The target is a DUF2147 domain-containing protein from Acidocella.

Target sequence: MEMQAFTFRRLAIFLPALAAGALLGAPASAQPSPQGWWLDQTGKAGIEIAPCGADLCGKIEWLRAPLDAQGKPKTDIHNSNAALQNRPLCGLPILGRFTPDGPGSWKGGWIYDPENGKTYKSVMHLAADGTLHVRGYVGIPLLGRSETWTRLPAPPTPCAGG

Starting minibinder sequence: SSNDDPYYRPPGGATLAQLRYELENDDDDEEDEDSNEEILQALYDQYIADGGEPAPEDKVIITQDIIQKVVREKFGFSNIFGDDDDDDQ

Folding the sequences together gives this model.
Amino acid sequence: MEMQAFTFRRLAIFLPALAAGALLGAPASAQPSPQGWWLDQTGKAGIEIAPCGADLCGKIEWLRAPLDAQGKPKTDIHNSNAALQNRPLCGLPILGRFTPDGPGSWKGGWIYDPENGKTYKSVMHLAADGTLHVRGYVGIPLLGRSETWTRLPAPPTPCAGG
Amino acid sequence: SSNDDPYYRPPGGATLAQLRYELENDDDDEEDEDSNEEILQALYDQYIADGGEPAPEDKVIITQDIIQKVVREKFGFSNIFGDDDDDDQ
């Protein structure tokens, strides 16, 4: 069953169809969900967010600069666990465990910053303008910083330069 | 107003004692006590660095400015995929 993005169904009706009703009729641009592909605030990475069980998870799908100074694929070199430092950044899981927290909001997540090797607690909010506000924090959400990610209309070329 | 940060704290800040209580009663995913103590110490150290007087935790006011400095300088917050503008290697 192939669901095409050009299908536009906006229903005020309840979805009696199993959990699959959204699969059948959801127009791509009308879905109020962080699932899909996102450009991070700096433009250096494309992130895919997708379900992982009952949660949302995300991984690096694209990097503007996928190779290091020696021409080799970038790896997770700043990870504090040396056994993980050889993981490619391409395809690296960088967020997960997000669960719904009311309309447009997700909580209880984590986000990993490969530039400094640190993992933060995280919450997300999908704004009305279609941008995704991703907040990393320590302890409580007040002690953190937010970024704004912009939705990509299609999957980027995996780990190809811009 | 145009800031979409739901965690903006009103003027006046919070006491360090209040922040300790919130950290200790956070929802789970909680780091251990050592992580909370590291956070509280960094906030206090910044309060002192900003000219605050040594005081009990219920008298130490932690402002948004102090929080912003601590999250950037002690906990490394910046843009997740790059803080420098150099060409990436």
């Amino acid at each position: 069953m192939e669901m095409q993005a050009f299908t536009f169904r906006r229903l005020a009706i309840f979805l009696p169809a199993l959990a699959a009703g959204a699969l059948l009729g959801a127009p791509a641009s009308a879905q109020p969900s962080p699932q899909g592909w996102w450009l991070d605030q700096t433009g250096k990475a494309g992130i895919e967010i997708a379900p992982c069980g009952a949660d949302l998870c995300g991984k690096i799908e694209w990097l503007r600069a996928p190779l290091d100074a020696q021409g080799k694929p970038k790896t997770d070199i700043h990870n504090s666990n040396a056994a993980l430092q050889n993981r490619p950044l391409c395809g690296l899981p960088i967020l997960g465990r997000f669960t719904p927290d009311g309309p447009g909001s997700w909580k209880g997540g984590w986000i990993y910053d490969p530039e400094n090797g640190k993992t933060y607690k995280s919450v997300m909010h999908l704004a009305a303008d279609g941008t995704l506000h991703v907040r990393g924090y320590v302890g409580i959400p007040l002690l953190g910083r937010s970024e704004t990610w912009t939705r990509l209309p299609a999957p980027p070329t995996p780990c190809a330069g811009g | 107003s145009s800031n979409d940060d739901p965690y903006y704290r009103p003027p006046g800040g919070a006491t360090l004692a209040q922040l300790r209580y919130e950290l200790e009663n956070d929802d789970d995913d909680e780091e251990d006590e050592d992580s909370n103590e590291e956070i509280l110490q960094a906030l206090y150290d910044q309060y002192i660095a900003d000219g605050g007087e040594p005081a009990p935790e219920d008298k130490v006011i932690i402002t948004q400015d102090i929080i912003q400095k601590v999250v950037r300088e002690k906990f490394g917050f910046s843009n997740i995929f790059g803080d420098d503008d150099d060409d990436d290697q």

All structures and effects on binding described here are computed predictions, not measurements.

The first step changes phenylalanine 81 to tyrosine, in the loop after the binder's third helix, and the predicted effect is negative. Phe81 nestles among the target's Ala45, Ile47, Ile60, Ile94 and Pro114, with Asp40 and Lys44 alongside, whereas Tyr81 finds no stable contact. This largely nonpolar pocket probably has neither room nor a hydrogen-bond partner for the added hydroxyl. The starting sequence remains the working design, the one each new variant is built on and compared with.

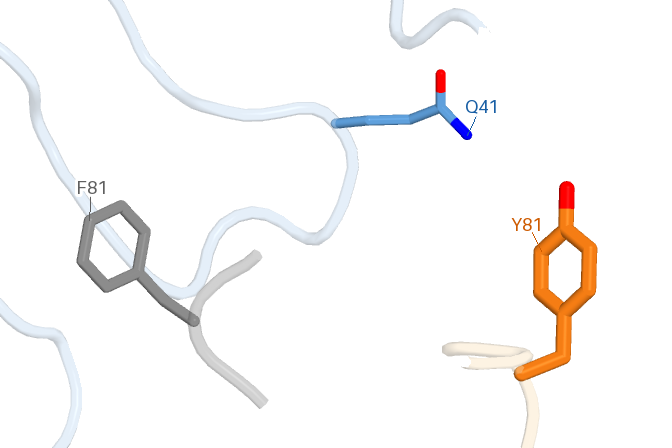
Phenylalanine 81 to tyrosine near target Gln41, with the old binder overlaid on the new pose, the old side chain gray, the new one orange and target residues blue. Each close-up shows one of several predicted models, with close polar atoms joined by dashes; the text follows the consensus of the predictions, so the two can differ.

The next step combines leucine 23 to tryptophan in the first helix with two loop substitutions, aspartate 29 to tryptophan and asparagine 79 to tyrosine. The variant underperforms in silico and is set aside. Trp23 keeps leucine's contacts with target Gly139 and Ile140 and adds Leu143, Trp29 reaches target Lys121, and residue 79 moves from target Thr42 to Glu147. The binder also shifts, and its Phe75 loses a backbone hydrogen bond to target Tyr120. The larger rings may gain their contacts at the expense of the overall fit, though none can be blamed individually.

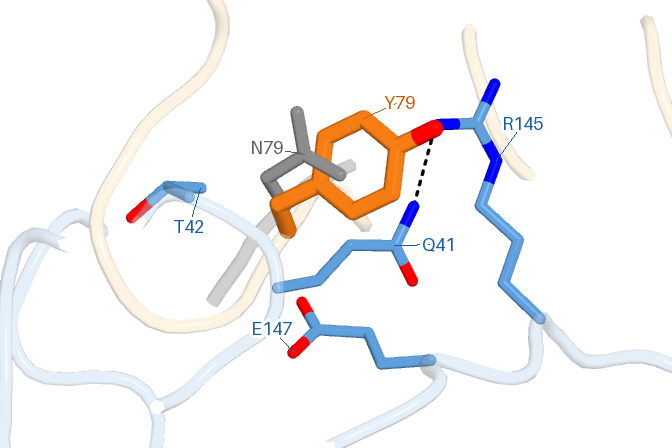
Asparagine 79 to tyrosine, with target Gln41, Thr42, Arg145 and Glu147.

Changing tyrosine 7 to arginine, in the binder's N-terminal loop, is predicted to strengthen binding. Tyr7 lies against target Arg135 and Pro141, while Arg7 meets target His125 instead. Its neighbors take over the old site: binder Tyr8 rests against target Arg135, and binder Asp4 forms a salt bridge with that arginine and a hydrogen bond to the backbone of target Ser146. Although binder Arg9 loses touch with target Leu142, the loop as a whole seems better placed. Arg7 joins the working design.

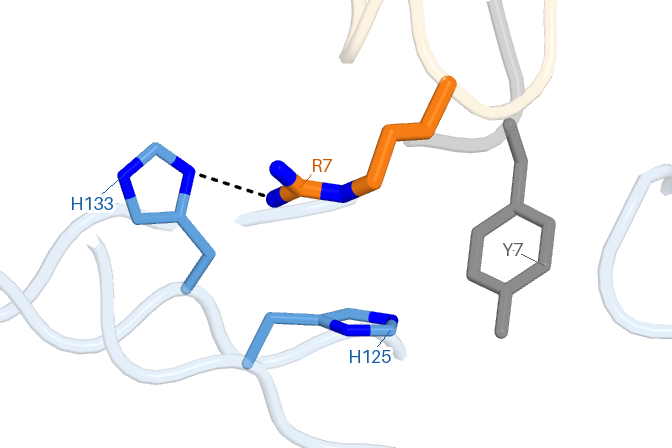
Tyrosine 7 to arginine, with target His125 and His133 and the old binder overlaid on the new pose.

Glutamate 22 to alanine and leucine 23 to phenylalanine in the first helix, together with glutamate 31 to leucine in the following loop, give a predicted loss. Ala22 still touches target Ile140, Phe23 meets the same target residues as leucine, and Leu31 gains a contact with target Lys121. These contacts do not explain the decline, and all three substitutions are dropped.

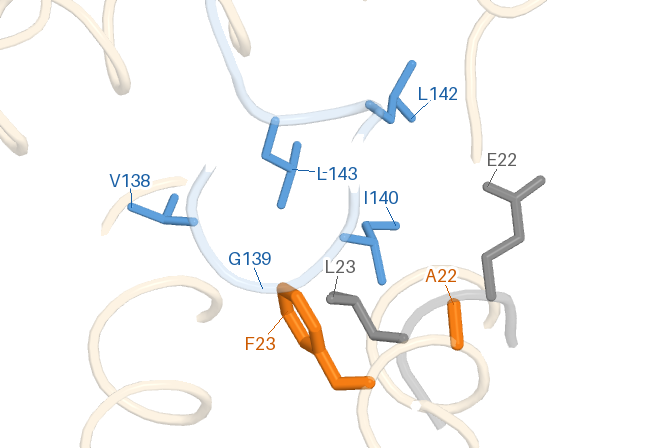
Leucine 23 to phenylalanine and glutamate 22 to alanine, with target Val138, Gly139, Ile140, Leu142 and Leu143.

Just beyond the third helix, phenylalanine 77 to glutamine is predicted to weaken binding. The phenyl ring covers a target surface formed by Tyr120, Gly136, Tyr137, Val138, Gly144 and Arg145. Glutamine offers only a backbone hydrogen bond to that arginine, and binder Gly76 loses its backbone bond to target Asn116. A polar amide appears to be a poor replacement for nonpolar coverage here, so the working design is unchanged.

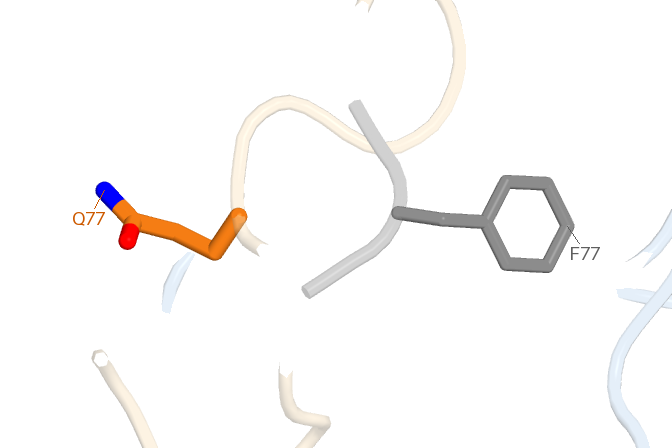
Phenylalanine 77 to glutamine, with the old binder overlaid on the new pose and no target residue near enough to draw.

In the same loop, isoleucine 80 to leucine leaves predicted binding about the same. Both isomers sit against target Ile111, Asp113 and Glu147 and make a backbone hydrogen bond to that glutamate. Binder Asn79 loses a hydrogen bond to target Gln41, and binder Phe81 its contact with target Ile94, at no evident cost. The site seems to accept either branching pattern, and Ile80 stays.

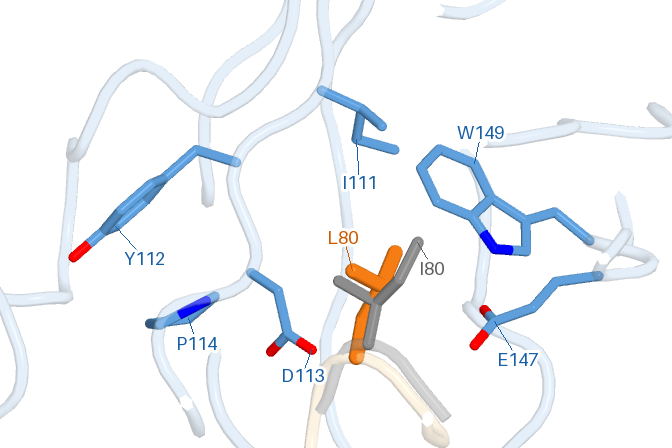
Isoleucine 80 to leucine, with target Ile111, Asp113, Glu147 and Trp149.

Leucine 23 to phenylalanine, now made alone, underperforms in silico. Either side chain reaches from the first helix to target Gly139, Ile140 and Leu143. Elsewhere, binder Asp28 gains a salt bridge with target Lys121, while binder Asn79 loses its bond to target Gln41. Since the local partners are unchanged, shape is a plausible cause: a flat ring may fit this target loop less well than a branched aliphatic chain. Leu23 is retained.

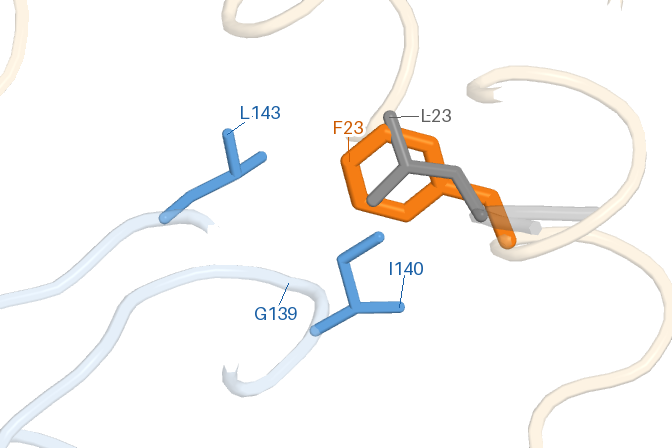
Leucine 23 to phenylalanine, with target Gly139, Ile140 and Leu143.

The predicted effect of aspartate 83 to alanine, in the binder's acidic tail, is neutral. Both residues only graze target Lys44, which suggests that this carboxylate contributes little despite the opposite charge nearby. The working design keeps Asp83.

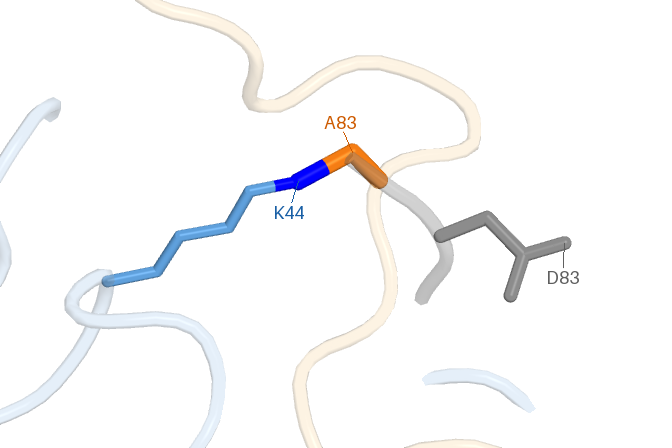
Aspartate 83 to alanine, with target Lys44 and the old binder overlaid on the new pose.

Back in the first helix, leucine 23 to histidine is predicted to diminish binding sharply. His23 still meets target Gly139 and Ile140 but no longer reaches Leu143. Histidine is flat like phenylalanine and also polar, so it may add the cost of shedding water to an imperfect fit against this hydrophobic loop. That would account for the larger loss, and leucine again stays.

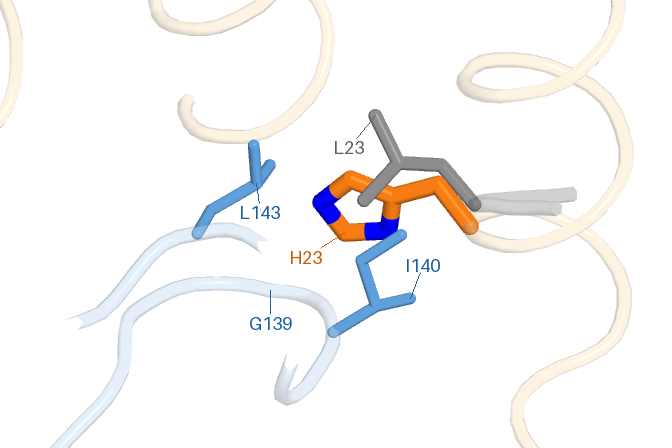
Leucine 23 to histidine, with target Gly139, Ile140 and Leu143.

The next step, phenylalanine 77 to leucine, yields a predicted gain. Leu77 gives up the ring's contacts with target Tyr137 and Val138, keeps those with Tyr120, Gly136, Gly144 and Arg145, and adds a backbone hydrogen bond to Tyr120. Binder Asp28 also pairs with target Lys121. Read alongside the glutamine result, this suggests that the position needs a nonpolar side chain, and that a smaller one lets the loop settle more comfortably against the target's strands. Leu77 is carried forward.

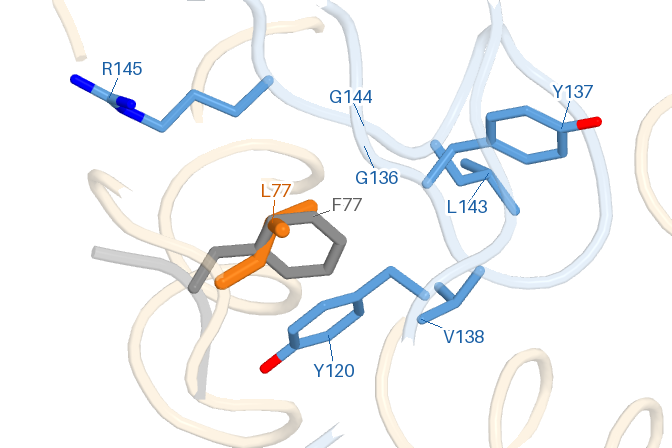
Phenylalanine 77 to leucine, with target Tyr120, Gly136, Tyr137, Val138, Gly144 and Arg145.

Near the binder's C terminus, aspartate 88 to phenylalanine makes no appreciable difference in silico. A salt bridge with target Arg64 gives way to ring contacts with target Leu63, Leu89, Pro114 and Glu115, while binder Asp87 takes over the pairing with the arginine. The tail may be flexible enough to exchange one arrangement for an equivalent one. The substitution is not adopted.

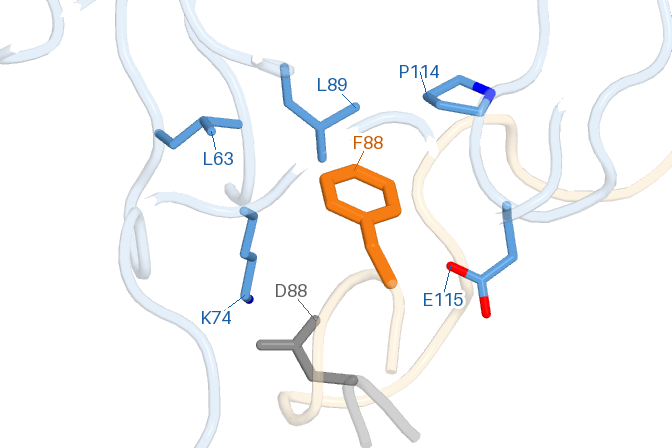
Aspartate 88 to phenylalanine, with target Leu63, Lys74, Leu89, Pro114 and Glu115 and the old binder overlaid on the new pose.

Phenylalanine 75 to tryptophan in the third helix comes next, with isoleucine 80 to leucine and aspartate 84 to glutamine in the loop beyond. Predicted binding is essentially unchanged. Trp75 preserves the backbone hydrogen bond to target Tyr120 and the contact with Val138. It also reaches target Leu143, but binder Leu23 loses that same partner, so the two changes may cancel. Leu80 reproduces isoleucine's contacts, and residue 84 has no lasting partner in either form. None of the three is kept.

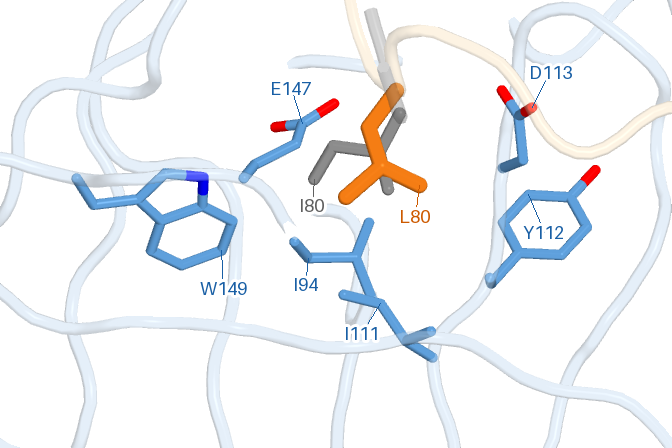
Isoleucine 80 to leucine, with target Ile94, Ile111, Asp113 and Glu147.

Another step joins glutamine 64 to methionine in the third helix with aspartate 26 to glutamate and aspartate 84 to serine in the loops, and it performs on a par with the working design in silico. Glu26 stays against target Ile140 but lacks aspartate's salt bridge with target Lys121. Met64 makes a new contact with target Leu142, and Ser84 remains unengaged. A nonpolar gain may offset an electrostatic loss, or neither may matter much. The working design stands.

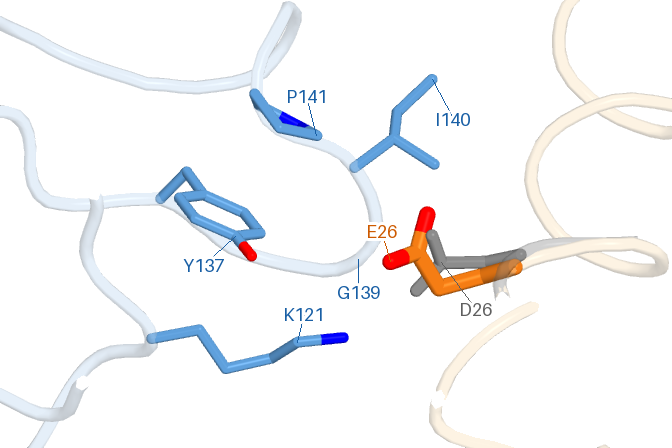
Aspartate 26 to glutamate, with target Lys121, Tyr137, Gly139, Ile140 and Pro141.

Three loop substitutions follow: proline 10 to valine, aspartate 34 to tyrosine and aspartate 84 to proline. Their predicted effect is positive. Val10 touches target Leu142 as proline does, while the other two replace aspartates that have no consistent partner. Tyr34 hydrogen-bonds to target Lys118 and leans on Val138, and Pro84 meets target Thr42 and makes a backbone hydrogen bond to Arg64. Binder Tyr8 and Asp32 gain contacts too, although binder Leu77 loses its backbone bond to target Tyr120. Engaging idle positions, and perhaps stiffening the tail, could explain the gain, but the credit belongs to the set. All three enter the working design.

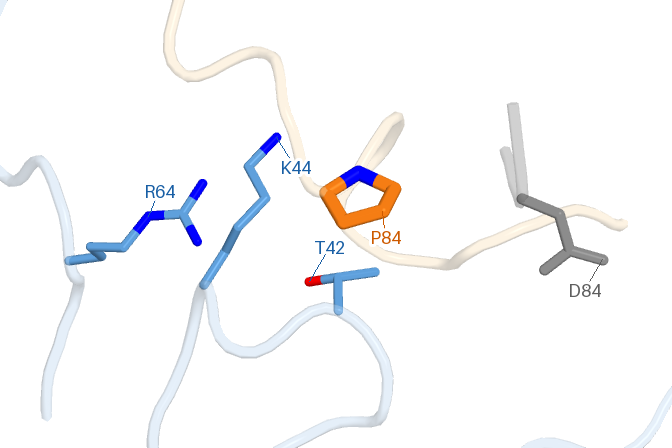
Aspartate 84 to proline, with target Thr42, Lys44 and Arg64 and the old binder overlaid on the new pose.

Glutamate 30 to aspartate and phenylalanine 81 to tyrosine in the loops, with lysine 74 to arginine in the third helix, produce a large predicted loss. The shorter Asp30 loses glutamate's salt bridge with target Arg97 and its contact with Lys121, and Tyr81 again fails to hold the pocket that phenylalanine fills. Arg74 engages target Lys118, Tyr120 and Val138, where lysine only brushes Lys118, but the binder shifts and its Tyr8 leaves target His125. Tyr81 is a likely contributor, given its result alone, though the others may add to the damage. The variant is discarded.

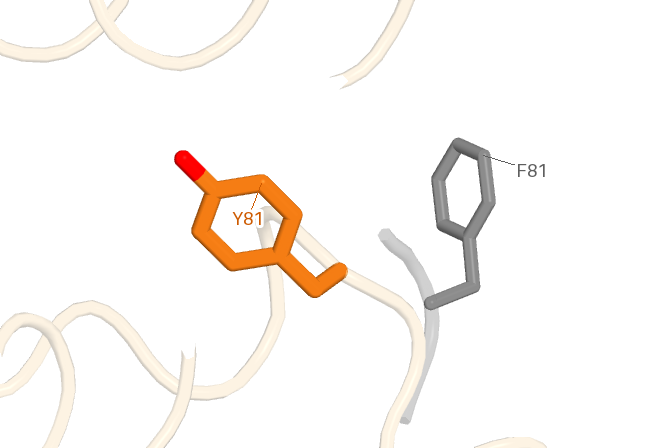
Phenylalanine 81 to tyrosine, with the old binder overlaid on the new pose and no target residue within drawing range.

In the third helix, phenylalanine 75 to tyrosine is predicted to leave binding much as it is. The backbone hydrogen bond to target Tyr120 and the contact with Val138 both persist, although binder Tyr34 loses its bond to target Lys118. Unlike position 81, this site appears to have room for a hydroxyl, consistent with its earlier accommodation of tryptophan. Phe75 stays.

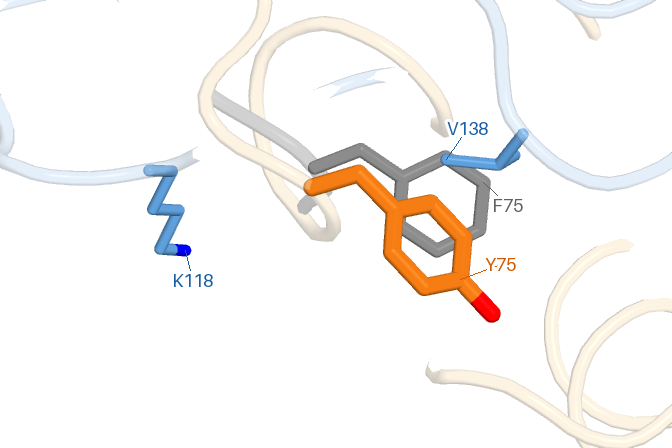
Phenylalanine 75 to tyrosine, with target Lys118 and Val138.

Changing leucine 77 to valine in the adjoining loop brings neither a clear predicted gain nor a loss. Valine keeps contact with target Tyr120 and Gly136 and trades Tyr137 and Gly144 for Arg145. Among the adjustments nearby, binder Ser78 loses a backbone hydrogen bond to target Arg145, while binder Asn79 gains a bond to target Gln41. Either compact aliphatic residue seems to serve, and Leu77 is retained.

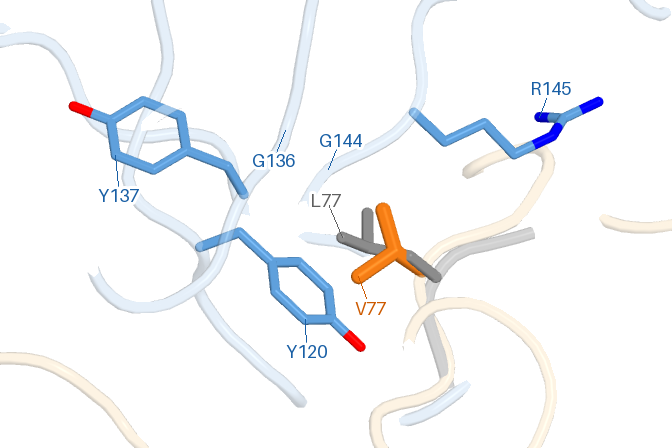
Leucine 77 to valine, with target Tyr120, Gly136, Tyr137, Gly144 and Arg145.

The best design overall carries tyrosine 7 to arginine, proline 10 to valine, aspartate 34 to tyrosine, phenylalanine 77 to leucine and aspartate 84 to proline. It outperforms the starting sequence in silico by a wide margin, and its interface is predicted with confidence.

Final sequence: SSNDDPRYRVPGGATLAQLRYELENDDDDEEDEYSNEEILQALYDQYIADGGEPAPEDKVIITQDIIQKVVREKFGLSNIFGDPDDDDQ

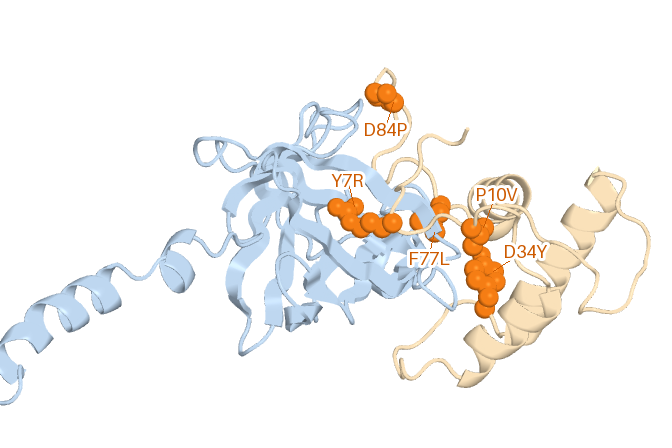
The whole final complex, with the target pale blue, the binder pale orange and the side chains that differ from the start as orange spheres.

Against this target, the predictions favor well-fitted nonpolar side chains at a few binder positions. These are phenylalanine at 81 for the pocket around target Ile47 and Ile60, leucine at 23 for target Ile140 and Leu143, and leucine or valine at 77 beside target Tyr120 and Gly136. Position 80 accepts isoleucine or leucine, and position 75 tolerates different aromatic rings, both within a stretch that holds the target through backbone hydrogen bonds.

Around this core, the predictions favor arginine at 7, with binder Asp4 and Tyr8 engaging target Arg135, and the combination of Val10, Tyr34 and Pro84. Acidic binder loops complement target Arg64, Arg97 and Lys121, although not every carboxylate appears necessary. The choices predicted to weaken binding, and so to avoid, are tyrosine at 81, a polar residue such as glutamine at 77, and rings at 23, especially histidine.